Designing an antibody Fv against an EF-hand domain-containing protein

The target was an EF-hand domain-containing protein from a Chloroflexota bacterium, possibly a single domain of it. The site was a mostly helical surface and an adjoining loop, with exposed hydrophobic side chains among charged ones.

Target sequence: MSKTFDELMKVLDEKGKIEDEVAKKIIEEHGALSDEEKKQLASAIKMKKALTESKDDADKKDDGEVGMDDYLAALSVMDSDDASEEDKKKAKEAIEKFESQ

Starting Fv: VH: DVQLQESGPSLVKPSQTLSLTCSVTGDSVRNNGWSWIRKFPGNRLEYMGYVNRRGKTYYNPSLKSRISITRDTSKNQYYLDLNSVTTEDTATYYCANNMLYYWGQGTLVTVSA VL: DIVLTQSPATLSVTPGNSVSLSCRASQSILKNLHWYQQKSHESPRLLIKYAYMRASGIPSRFRGRGRGTRFRLSINSVETEDFGMYFCQQAYQLPFTFGGGTKLEIK

Computed backbone of the complex, before any changes:
């Protein structure tokens, strides 16, 4: 696992969520996540959200931006056997928007 | 540091409700999520369910309508109720945080006539 | 439910030697696997998070690896306090499930 992944997992484990600015800083400093690392992080965030270990589990964006939580959730949808084609379409759109920001 | 302590009866008769309390120190019950796990004779562990910090619950489908997990934030406690028990519910019961990082010491509950 | 199969059921080792314990999942769980130690009359103690991350206070002789369906816990130079039960647990989906355990005992 890369340094980027280790740092992001540490933040998730300690804080219960990964703030967008923290994620962008870590990625800029240590490089991009691999596809495997993205899937793993998305899975961990999804489980953490279900367990509600953080006080605030909402990503409140009022400007149409896609945050890290939404991006990783979308990656999880793309890997789901149970997701509808409509859900996968929306997930793909979110992935593309986040990656273009 | 977070500490968890189970309490409740050690013997329950079949068809009764098993009721356990987990007392939490070092953290507020309201601020986190909390789970129950049990260990049967023969070392089989079973995840029972949780209550999260928003009060939402999850229950293992194997326990479906028999299980209830609740909390009392003023007492800093959360609870397990398991209805209609049988001898197959004999186990050591553990409380834990939702990540399963911190566990109580466990309490053995025997279900016997 | 995701079934976790641990092997061997019992592992006998002389202190100072190294061992490796296996956990196999019935489907891919990525790296969402935790390892626990449980000694007699104690509660489970978290050793490894997410297949590889040592929990706070866990000695470096404990190392985890694996992904997908195959995972291992290694204990380098086993010490007398390491004897007991070891369980794997998947955190990929609810309900969480546990392996049947490996008993580590003195040879």

Binder residues are marked HC (heavy chain) or LC (light chain), and unmarked residues belong to the target. Numbering is sequential along each chain and follows no antibody scheme. All structures and binding changes were predicted by a computational model, and none was measured.

1. When LC L30→Y was introduced, predicted binding held steady. In CDR-L1, the leucine had rested against Q40, and the larger tyrosine reached K39 as well. A few light-chain contacts formed elsewhere, while LC Y50 lost A44. The extra bulk brought no net advantage, so the working design kept its leucine.

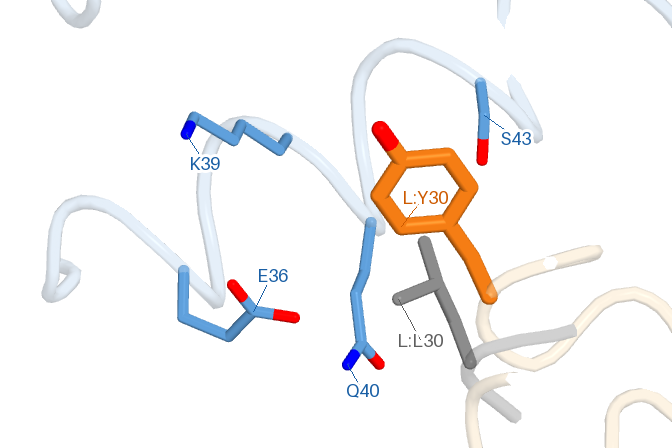
LC L30→Y beside E36, K39, Q40 and S43, with the old side chain in gray, the new one in orange and target residues in blue. Only one of the repeated predictions is pictured each time, with dashes for its possible hydrogen bonds; only those that persist from model to model count as bonds in the text.

2. LC Y52→A was evaluated next, and the mutant was predicted to bind more loosely than the working design. This CDR-L2 tyrosine had lain against M1 and F5 while hydrogen bonding to D6. Alanine, with neither ring nor hydroxyl, kept no stable contact. New packing between LC R67 and E36 apparently did not compensate, and tyrosine stayed.

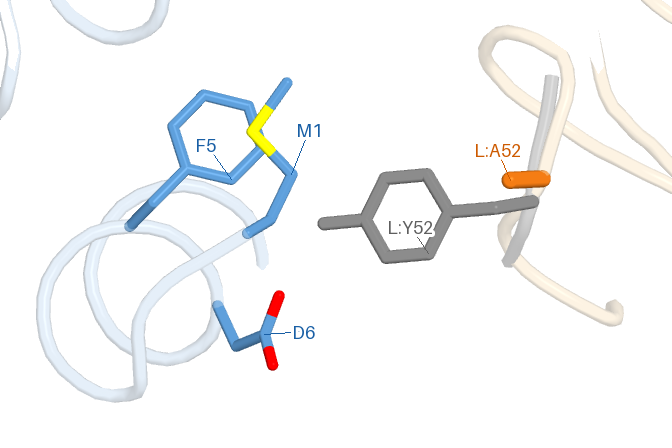
LC Y52→A with target residues M1, F5 and D6.

3. For HC N52→M, the model expected binding to fall. The CDR-H2 asparagine had both touched T52 and hydrogen bonded to it. Methionine spread across A50, L51, T52 and E53 but made no hydrogen bond, and LC L94 lost its packing against M47. Broader contact seemed a poor exchange for a polar bond, and the mutation was dropped.

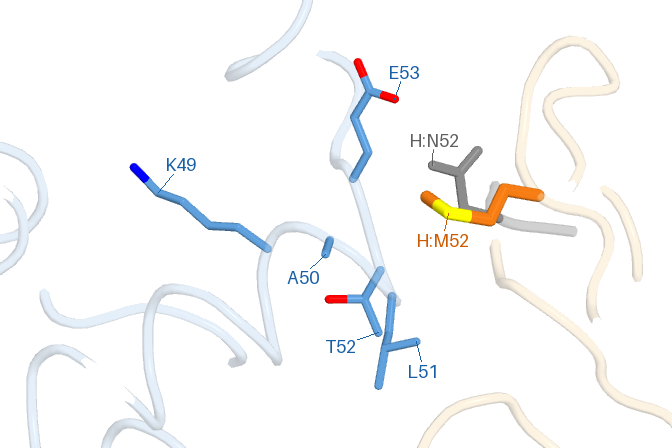
HC N52→M beside the target stretch from K49 to E53.

4. The model estimated that LC Y50→V diminished binding. The CDR-L2 ring had spanned M9 and A44, on two helical segments, whereas the short, branched valine reached only Q40. Losing that hydrophobic cover probably outweighed a new hydrogen bond from HC R53 to the E53 backbone. Tyrosine was retained.

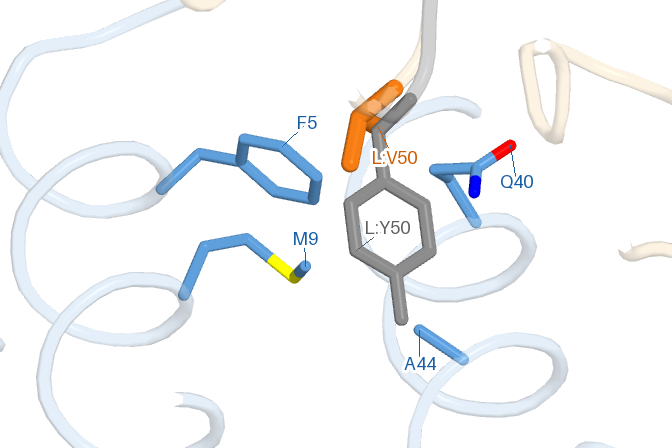
LC Y50→V among F5, M9, Q40 and A44.

5. The mutation HC R54→G was made in CDR-H2, and the predicted outcome for binding was essentially no change. Arginine had leaned on T52 and formed a salt bridge with D57, while glycine only grazed E53, S54 and K55. The bridge may have been worth little, as is common when water competes for the charges. The working design stayed as it was.

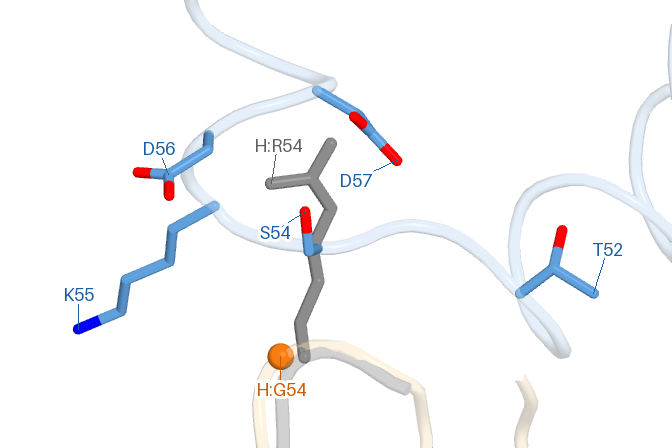
HC R54→G near T52, S54, K55 and D57.

6. LC Y52→R gave a worse predicted binder. Arginine kept the contact with M1 and replaced the hydrogen bond to D6 with a salt bridge, but it lost F5. Together with the alanine mutant, this suggested that covering F5 mattered and that charge pairing could not substitute. The mutation was set aside.

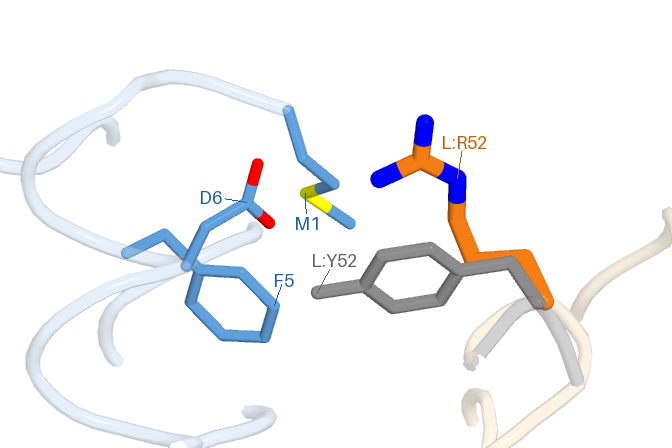
LC Y52→R with target residues M1, F5 and D6.

7. When HC N52→K was introduced, the model showed tighter binding. Lysine gave up T52, hydrogen bonded to the A50 backbone and lay against E53, and LC K49 gained packing on D13. LC L94 lost its packing against M47, as it had in the methionine mutant, so that loss could not explain their opposite outcomes. The likelier difference was lysine's amine, which can donate to a backbone carbonyl. HC K52 entered the working design.

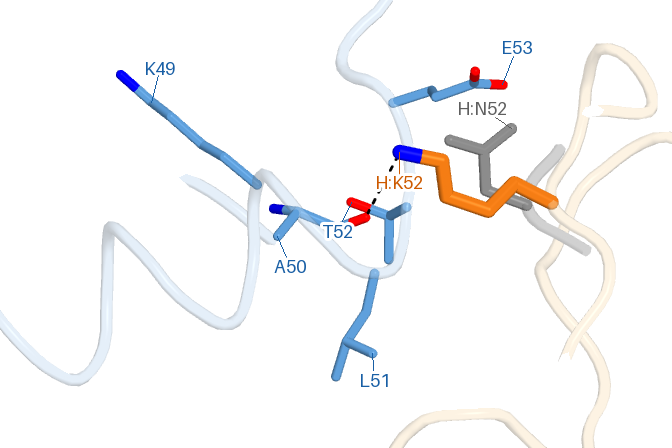
HC N52→K beside the target stretch from K49 to E53.

8. HC Y50→K was evaluated, and the result was a far looser predicted binder than the working design. This CDR-H2 tyrosine had covered L51 and hydrogen bonded to the A50 backbone. The mutant could not be positioned reliably, so its contacts were unknown, although a flexible, charged side chain was plausibly a poor partner for leucine. Tyrosine stayed.

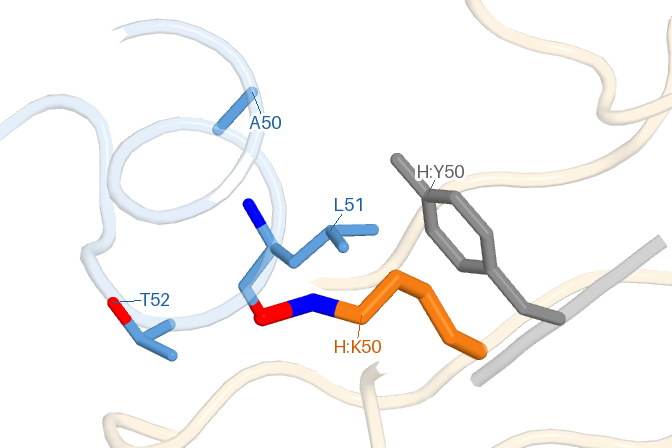
HC Y50→K next to A50, L51 and T52.

9. For HC K52→Y, binding was expected to fall sharply. Tyrosine touched only T52, giving up lysine's hold on A50 and E53. HC K56 took over contacts with both, without rescuing the prediction. Like methionine, tyrosine made no hydrogen bond here, which suggested that the position needed one of its own. Lysine was kept.

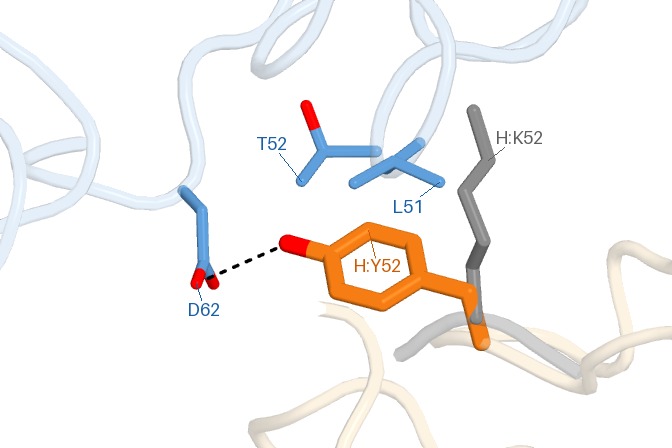
HC K52→Y near L51, T52 and D62, with the old binder laid onto the new pose.

10. By the model's estimate, LC Y52→G greatly diminished binding. Removing the side chain erased its contacts with M1, F5 and D6, including the hydrogen bond. Glycine may also have made the loop more flexible. The working design kept its tyrosine.

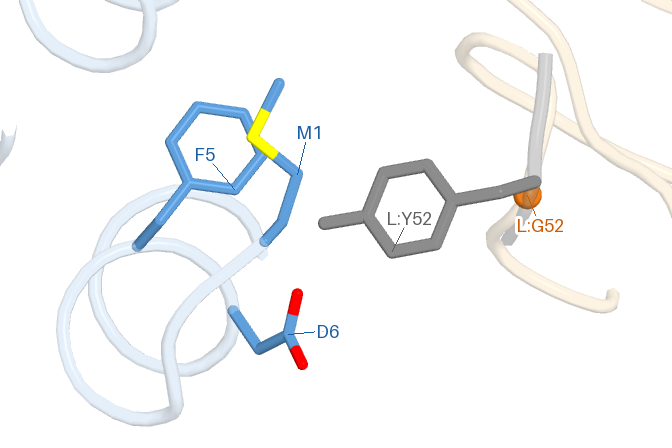
LC Y52→G with target residues M1, F5 and D6.

11. The mutation LC F96→Y was made in CDR-L3, and the outcome was a large decline in predicted binding. Both rings sat against M47 and L51, and LC L94 even regained M47, so the contacts did not explain the result. One possibility was the cost of burying a hydroxyl in a hydrophobic patch. Phenylalanine was retained.

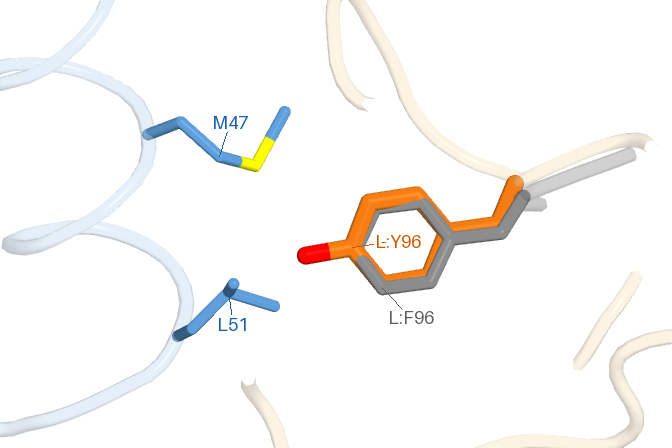
LC F96→Y beside M47 and L51.

12. LC L94→S gave a much worse predicted binder. This CDR-L3 leucine had only brushed M47, and the model found no dependable placement for the mutant. So slight a contact did not account for the drop, though leucine may have supported the loop or its neighbours. The mutation was discarded.

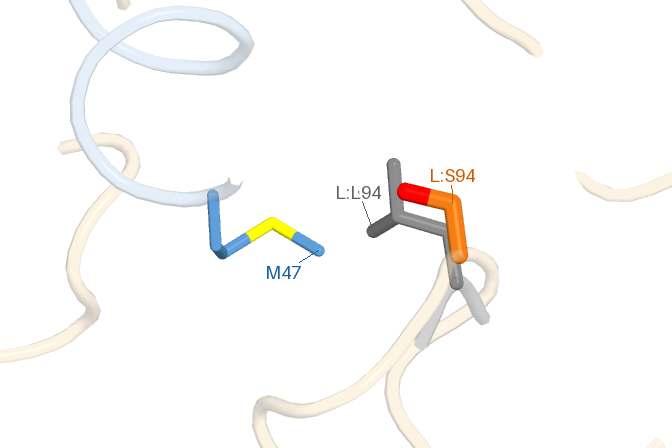
LC L94→S with target residue M47.

13. With HC R53→Y introduced, predicted binding tightened. In the working design, this CDR-H2 arginine had merely skimmed T52, E53 and S54. Tyrosine settled against S54 and K55, perhaps because a rigid, uncharged ring offered the target loop a better surface than a second positive charge near K55. HC Y53 was carried forward alongside HC K52.

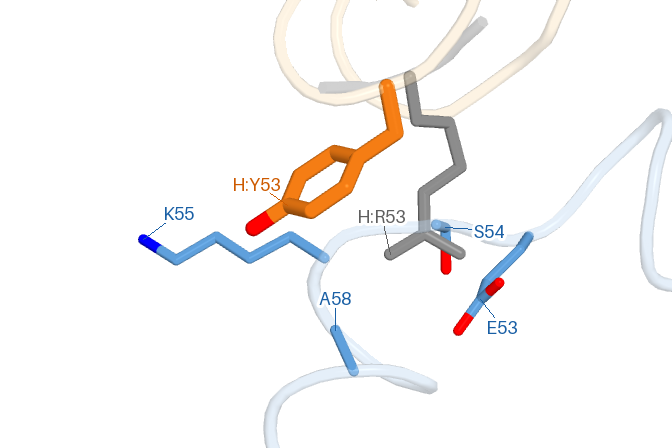
HC R53→Y near E53, S54, K55 and A58, with the old binder laid onto the new pose.

14. LC K31→M was evaluated, and the mutant was predicted to bind more tightly than the working design. This CDR-L1 position kept its contacts with M1 and Q40, including the hydrogen bond from its own backbone to Q40. Methionine added F5, and LC M53 gained contact with D13. A nonpolar chain of similar length probably suited the M1 and F5 patch better than one ending in a charge. LC M31 joined the working design.

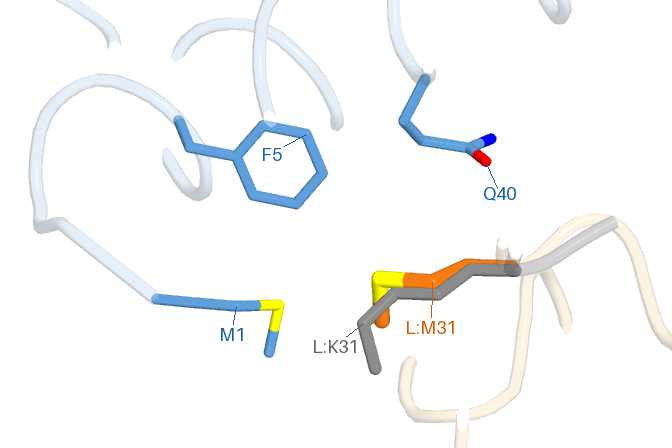
LC K31→M among M1, F5 and Q40.

15. For HC G33→F, the model expected binding to fall. The CDR-H1 glycine had scarcely reached L51. Phenylalanine pressed against it, but HC N98 in CDR-H3 lost both its packing on L51 and its hydrogen bond to that residue's backbone. The ring seemed to displace a better interaction, so glycine stayed.

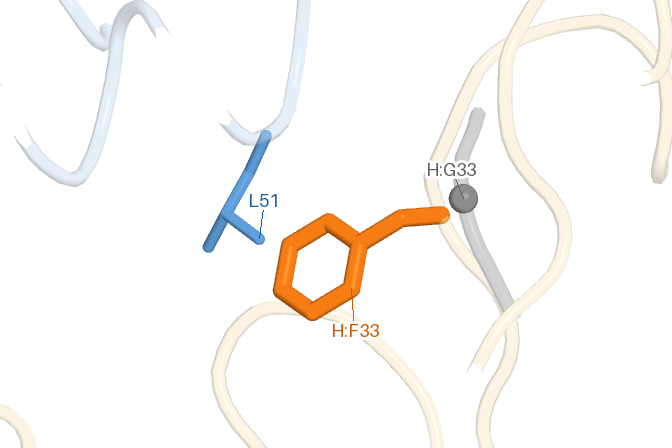
HC G33→F beside L51, with the old binder laid onto the new pose.

The best design was mutant 14, which combined HC N52→K, HC R53→Y and LC K31→M. Its predicted binding was far better than that of the starting Fv, and its interface was modelled with confidence. In the final structure, HC Y53 lay against E53 instead of S54 and K55, so its exact seat on the loop was less certain.

Final design: VH: DVQLQESGPSLVKPSQTLSLTCSVTGDSVRNNGWSWIRKFPGNRLEYMGYVKYRGKTYYNPSLKSRISITRDTSKNQYYLDLNSVTTEDTATYYCANNMLYYWGQGTLVTVSA VL: DIVLTQSPATLSVTPGNSVSLSCRASQSILMNLHWYQQKSHESPRLLIKYAYMRASGIPSRFRGRGRGTRFRLSINSVETEDFGMYFCQQAYQLPFTFGGGTKLEIK

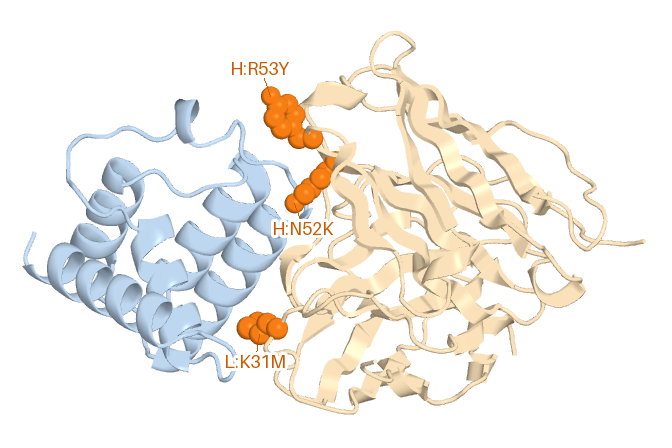
The whole final complex, with the target in pale blue, the binder in pale orange and the side chains changed from the start as orange spheres.

Against this target, the predictions favored nonpolar cover for two hydrophobic patches. The patch of M1, F5, M9 and A44 was best served by tyrosines at LC 50 and LC 52 and methionine at LC 31. The patch of M47 and L51 favored LC F96 and HC Y50, with LC L94 nearby. Where the helix gave way to the loop, the preference was for hydrogen bonds to the target backbone, from HC K52 to A50 and from HC N98 to L51, and for an aromatic ring at HC 53. Other polar contacts persisted but went untested: LC N32 with Q40 and S43, LC K49 and HC Y101 with D13, and LC R67 with E36.

The predictions disfavored replacing the interface tyrosines with small or charged residues, placing hydroxyl-bearing side chains at LC 94 or LC 96, trading the hydrogen bond at HC 52 for packing alone, and crowding L51 with a bulky residue at HC 33.